The target is an antitoxin Xre/MbcA/ParS-like toxin-binding domain-containing protein from the Telluria group: MTDKSRTGTGAPRSPRTAPPDPASQAKPASFAELMRLSGGSDAVDAIRIGFPAGMIKDAGIYFGVPAQRIRSIARLPETTAHTLVKRGALMDAAASERMWRLADLMSLAQEIFDDEEAAKAWLRTPNLTFHDTAPMDYLDTEPGAIAVRQVLNAIATGGAL

The starting binder is a 92-residue minibinder: MSIQEILRRINEFFMALSPENKRKVIEKAVEVMRSQGFKEERIQLLKAAVENNPENFPDVIQYFVVFILNNPDLRRVLEDFYRFVKEVYESQ

Folding the sequences together gives this model.
Amino acid sequence: MTDKSRTGTGAPRSPRTAPPDPASQAKPASFAELMRLSGGSDAVDAIRIGFPAGMIKDAGIYFGVPAQRIRSIARLPETTAHTLVKRGALMDAAASERMWRLADLMSLAQEIFDDEEAAKAWLRTPNLTFHDTAPMDYLDTEPGAIAVRQVLNAIATGGAL
Amino acid sequence: MSIQEILRRINEFFMALSPENKRKVIEKAVEVMRSQGFKEERIQLLKAAVENNPENFPDVIQYFVVFILNNPDLRRVLEDFYRFVKEVYESQ
Repeated sequence: MTDKSRTGTGAPRSPRTAPPDPASQAKPASFAELMRLSGGSDAVDAIRIGFPAGMIKDAGIYFGVPAQRIRSIARLPETTAHTLVKRGALMDAAASERMWRLADLMSLAQEIFDDEEAAKAWLRTPNLTFHDTAPMDYLDTEPGAIAVRQVLNAIATGGAL
Repeated sequence: MSIQEILRRINEFFMALSPENKRKVIEKAVEVMRSQGFKEERIQLLKAAVENNPENFPDVIQYFVVFILNNPDLRRVLEDFYRFVKEVYESQ
């Protein structure tokens, strides 16, 4: 009665399609790779596993900001980050989700600005809407990420949303 | 004045404008964005964001400034726009 008979079926699941692309199963090693994998079920799984702690320094280089600023966004203390990097270890799921949040909003900003350097500059530059704080520095909390997304959406949609 | 102070003053003047004078400043901003090579569909979305909610103006101006920060003429373009907004404010 499992598959076709009653509950109608809806659907027992069909067999899964081809296995995920090996590249999409790879853990992102860089912030740029994270931006390419920032959506969908692969991002959920990658966050739960955790990102390499070296991604903190990589994101700092990518945005042109001190690594300490990225650690503040991820809420990852310096001594913890140093230890994880030395061991080649992964940051935990909470810090990884904060890094994903930064990557996801950078991807959205890139779409809106159609200019990678302008998008980076927007995220790292203090602005009036965020009380002379940079949008990226709001991303350590979910309400902050929502506020940043709302501003980007207003720009993207002409305020329709 | 720093770019941040210029932006602060532009926004302060804009928020104090009458609705008619806000429209005048929005049309000038559109003209400036067009002169700087912004895509027309982007310009119309930015214009609509301010028309739908004037509180979006700081974000529209920040988009403009950040997008063209590597433009050698940015400082002068921003200063000319500031002067325009200030004169509109002082005339009302």

The site combines helical target residues, including Phe113, Ala118, Trp122 and Ile155, with loops carrying Asp114, Asp115, Leu128, Asp132 and Gly158. Every target residue named here is numbered above 100, and lower numbers belong to the binder. At the start, the binder's helix 3 lies against the Gly158 loop, helix 4 covers the hydrophobic patch around Phe113, and helix 1 reaches Leu128 and Asp132. All structures and outcomes here are computed, not measured.

The predicted affinity conferred by p.Arg8Val/p.Leu45Thr trails far behind that of the starting binder. Arg8 in helix 1 originally forms a salt bridge with target Asp132, while Leu45 in helix 3 rests against Thr157 and Gly158. The variant has no reliable bound structure. Valine cannot supply the charge and threonine offers less nonpolar surface, so either could be responsible. The starting binder remains the current lead.

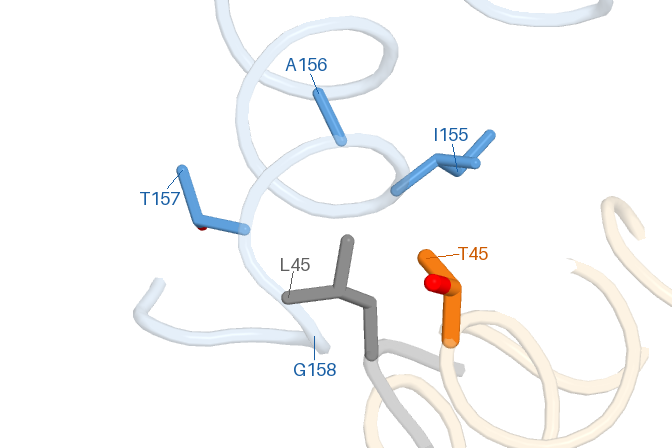
The p.Leu45Thr mutation beside target Ile155 through Gly158, with the old side chain gray, the new one orange and target residues blue. These views use one predicted model apiece and draw its polar contacts as dashes; some don't hold up in repeat predictions, and the text doesn't count them.

For the p.Asn11His/p.Phe67Trp variant, the computed affinity declines sharply. In the current lead, Asn11 in helix 1 touches target Leu128, and Phe67 in helix 4 sits against Phe113, Asp115 and Ala118. Both replacements are bulkier and may crowd the interface, but the binder can no longer be placed with enough confidence to tell.

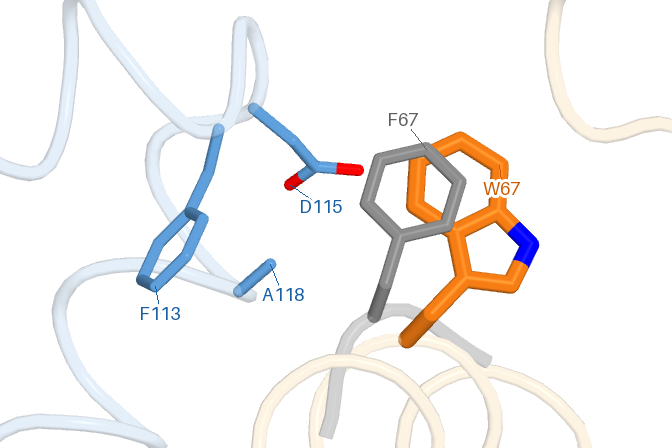
The p.Phe67Trp mutation with target Phe113, Asp115 and Ala118.

I'd call p.Ala48Glu a big loser for predicted binding. Ala48 in helix 3 lies against target Gly158, and with glutamate there, no convincing complex emerges. Packing against glycine means approaching the backbone closely, which probably leaves little room or water for a long, charged side chain.

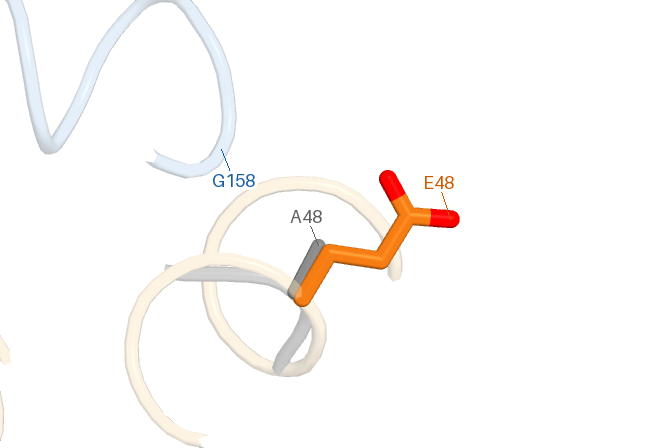
The p.Ala48Glu variant laid onto the earlier design's pose, beside target Gly158.

Introducing p.Leu46Phe/p.Phe67Met into the binder greatly lowers its modelled affinity. Leu46 in helix 3 only grazes target Ile155, whereas Phe67 contacts the Phe113 patch. Where the new side chains would sit is uncertain. Adding a ring at 46 might disturb the binder's own packing, and removing one at 67 might cost contact with the target.

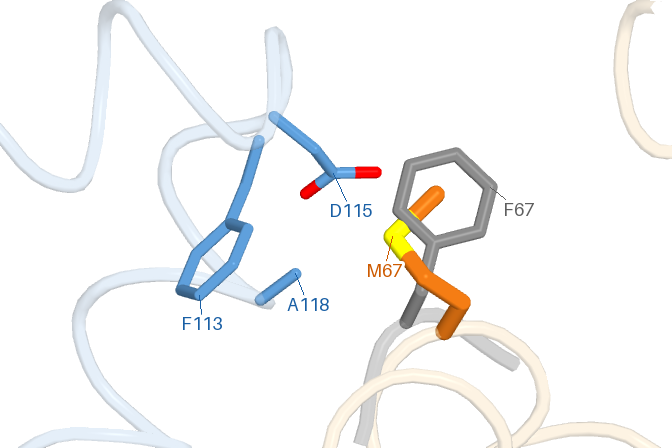
The p.Phe67Met mutation with target Phe113, Asp115 and Ala118.

Next to the current lead, the p.Leu45Tyr/p.Phe67Val variant is predicted to bind far worse. Leu45's fit against target Thr157 and Gly158 and Phe67's against Phe113 give way to an unresolved interface. Tyrosine may be the wrong shape for the loop, while valine is short and less comfortable in a helix.

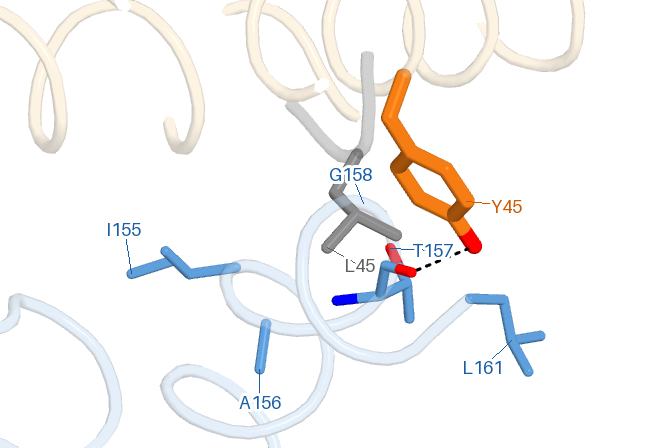
The p.Leu45Tyr mutation with target Ile155 through Gly158 and Leu161.

What p.Pro58Lys does, basically, is boost predicted binding. Pro58 in helix 4 hardly reaches target Leu128 and Thr129, but lysine settles against both. Binder Arg8 also gains contact with Leu128, although Asp59 stops packing against Thr129. Lysine's long hydrocarbon stem likely supplies the reach, and removing proline may relax the helix. This design becomes the current lead.

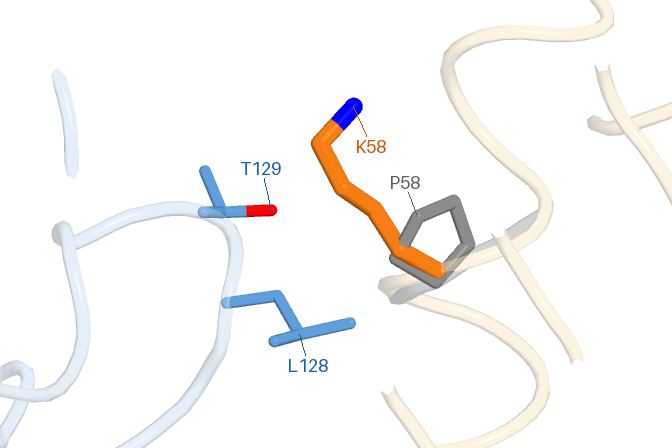
The p.Pro58Lys mutation with target Leu128 and Thr129.

The affinity expected from p.Leu45Phe/p.Ala48Phe falls far short of the current lead's. Both original helix 3 residues lie against target Gly158, and the variant finds no dependable docking arrangement. Two aromatic rings are plausibly too much bulk for such a close approach.

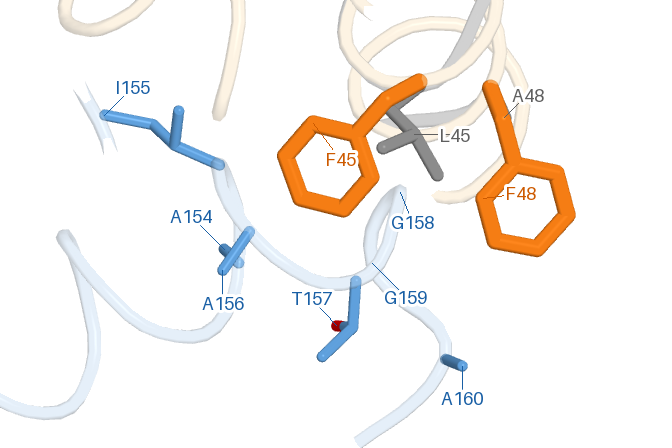
The p.Leu45Phe/p.Ala48Phe variant laid onto the earlier design's pose, beside target Ala154 through Ala160.

For the p.Gln62Tyr/p.Phe67Tyr variant, predicted affinity declines steeply. Gln62 in helix 4 hydrogen-bonds to the backbone of target Pro126 and leans on Asn127, a fit that a rigid ring may not reproduce. At 67, tyrosine adds a hydroxyl to the ring facing Phe113. Without a trustworthy model of the complex, neither mutation can be singled out.

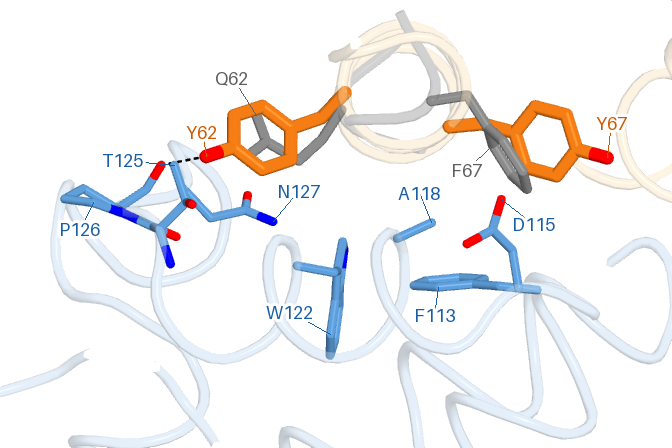
The p.Gln62Tyr/p.Phe67Tyr mutations with target residues including Phe113, Trp122, Pro126 and Asn127.

I'd call p.Val66His/p.Leu69Arg a winner for predicted binding. Val66 in helix 4 contacts target Ala118, Ala121 and Trp122. Histidine keeps the latter two and adds Phe113 and Thr125. In the following loop, Leu69 only brushes Ala121, whereas arginine forms a salt bridge with Asp115 and lies along Glu117 and Ala118.

Elsewhere, binder Gln4 picks up Leu128 and a hydrogen bond to Asp132, and Gln62 hydrogen-bonds to Asn127, while Phe67 loses Asp115 and Ala118. A ring beside aromatic residues and a positive charge beside acidic ones both make chemical sense, though their contributions can't be separated. Both join Lys58 in the current lead.

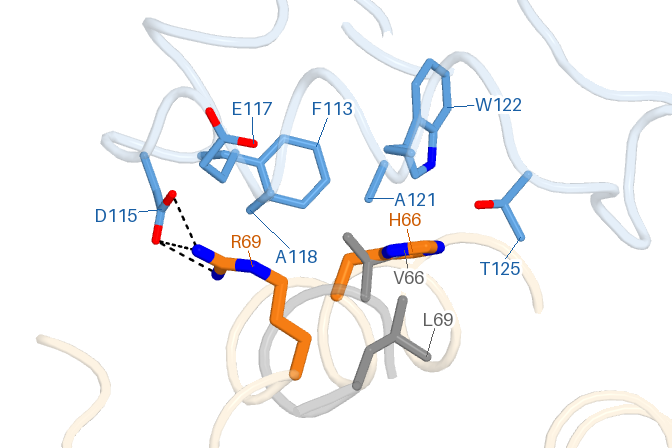
The p.Val66His/p.Leu69Arg mutations with target residues including Phe113, Asp115, Glu117 and Trp122.

Introducing p.Phe13Asn/p.Asp73Asn keeps the computed affinity about the same. Neither position 13 in helix 1 nor position 73 in helix 5 makes a lasting target contact before or after, which probably explains the tolerance. The mutations are not carried forward.

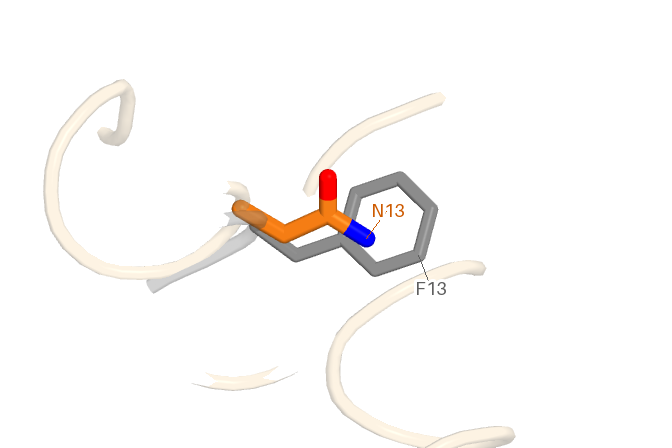
The p.Phe13Asn mutation, with no target residue close enough to draw.

Next to the current lead, the p.Arg8Lys/p.Ala48Asp variant is expected to bind much worse. Arg8 touches target Leu128 and pairs with Asp132, and lysine keeps its charge but shortens its reach. Aspartate puts an acid where Ala48 meets Gly158. The new contacts are unresolved, but the earlier glutamate result makes position 48 a reasonable suspect.

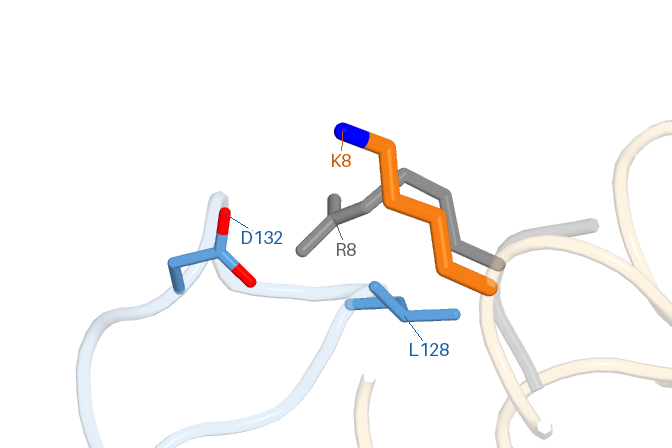
The p.Arg8Lys mutation with target Leu128 and Asp132.

What p.Asn52Met/p.Arg69Asn does is drastically reduce predicted binding. Asn52 in helix 3 hydrogen-bonds to the backbone of target Gly158, and Arg69 pairs with Asp115. Methionine is a poor substitute for a polar amide, and asparagine cannot form a salt bridge. Either loss could explain why no well-defined complex appears.

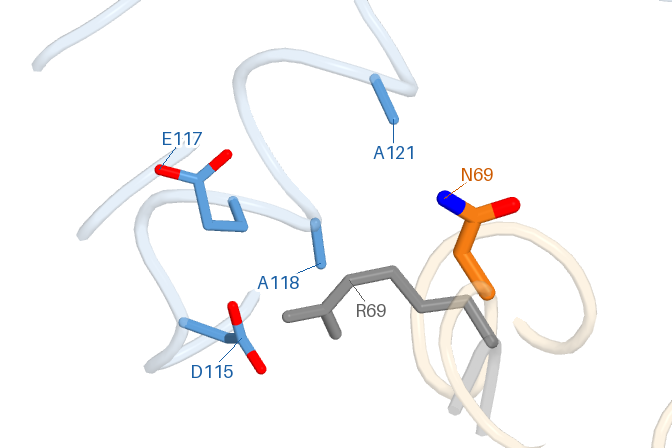
The p.Arg69Asn mutation with target Asp115, Glu117, Ala118 and Ala121.

The modelled affinity conferred by p.Ala48Tyr/p.Tyr63Phe trails the current lead's by a wide margin. Tyr48 still touches target Gly158, and Phe63 in helix 4 retains the packing against Ile112, Phe113 and Ile155. However, Tyr63's hydrogen bond to the Ile112 backbone disappears, as does Gln62's to Asn127. The missing hydroxyl may matter, but so may the added bulk at 48.

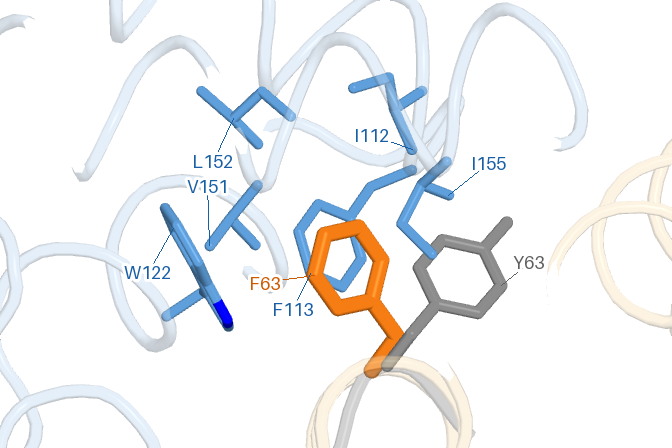
The p.Tyr63Phe mutation with target residues including Ile112, Phe113 and Ile155.

For the p.Arg42Lys/p.Arg69His variant, predicted affinity holds roughly steady. Arg42 in helix 3 hydrogen-bonds to the backbones of target Ile112 and Ile155, while lysine merely skims Ile112. His69 trades the Asp115 salt bridge for a hydrogen bond and keeps Ala118 but not Glu117. Binder Gln4 also slips off Leu128. The contacts don't explain why these losses cost so little. The current lead keeps both arginines.

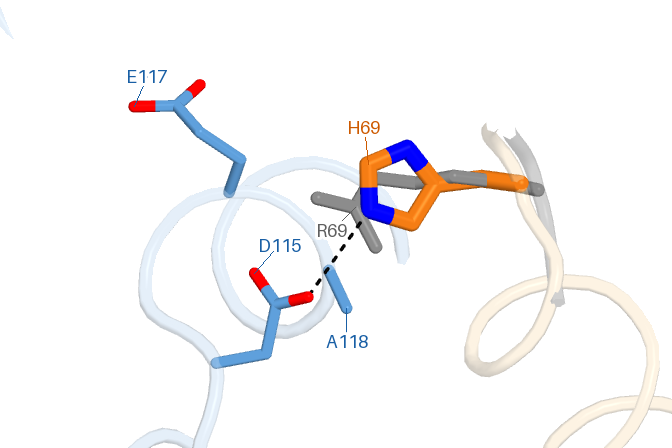
The p.Arg69His mutation with target Asp115, Glu117 and Ala118.

I'd call p.Arg69Lys a heavy loser for computed binding. Arginine engages target Asp115, Glu117 and Ala118, yet with lysine the binder has no clear placement. Positive charge alone seems insufficient. The flat, hydrogen-bonding groups of arginine and histidine may fit better, though that hardly explains the size of the drop, since earlier leads manage with leucine.

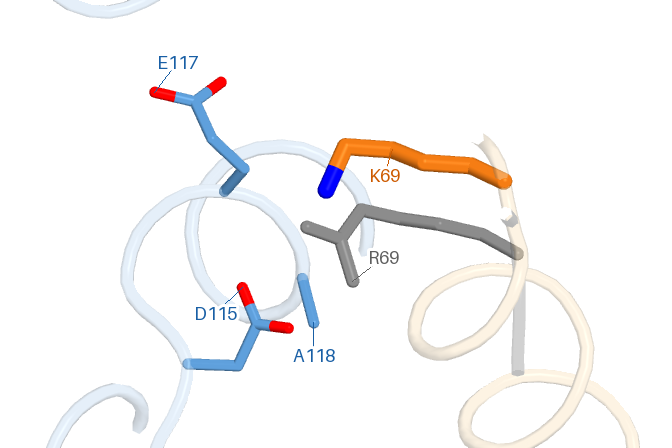
The p.Arg69Lys mutation with target Asp115, Glu117 and Ala118.

Introducing p.Phe67Lys/p.Asn70Glu raises the binder's predicted affinity. In the current lead, Phe67 has only a glancing contact with target Phe113. Lysine packs against that residue and hydrogen-bonds to its backbone, and nearby Asp114 and Asp115 may welcome the charge. Loop position 70 has no persistent target contact either way, although an indirect contribution remains possible. Both mutations are kept.

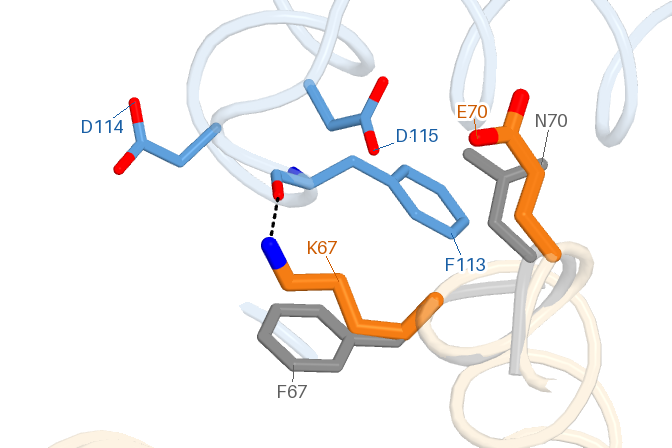
The p.Phe67Lys/p.Asn70Glu mutations with target Phe113, Asp114 and Asp115.

The best design overall carries p.Pro58Lys/p.Val66His/p.Phe67Lys/p.Leu69Arg/p.Asn70Glu. It has a confidently modelled interface and is predicted to bind far better than the starting binder.

Its sequence is: MSIQEILRRINEFFMALSPENKRKVIEKAVEVMRSQGFKEERIQLLKAAVENNPENFKDVIQYFVHKIRENPDLRRVLEDFYRFVKEVYESQ

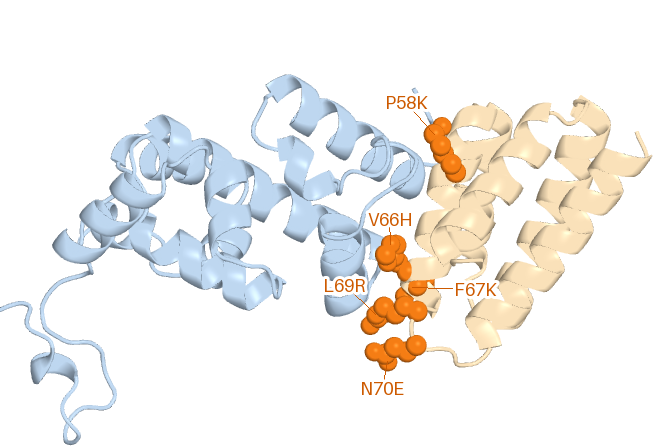
The whole final complex, with the target pale blue, the binder pale orange and side chains that differ from the start as orange spheres.

So what does this target want? Along its Gly158 loop, the predictions favor a close fit from helix 3, with a small Ala48, Leu45 for packing, and hydrogen bonds to the target backbone from Ala49 and Asn52. Around target Leu128, they favor the reach of Lys58, alongside polar contacts from Asp59 and Gln62. Gln4 and Arg8 engage Asp132, and Lys39 pairs with Asp114, though none of these supporting residues is tested alone.

At the Phe113 patch, the favored combination is Tyr63 and His66, whose rings cover the hydrophobic surface, with Lys67 and Arg69 at the acidic rim. The clearest things to avoid are glutamate at 48 and lysine at 69, each of which sharply lowers predicted binding by itself. On the weaker evidence of paired mutations, the predictions also discourage other bulky or acidic residues at 48, replacing Leu45, and removing the hydrogen-bonding groups at 52 and 63.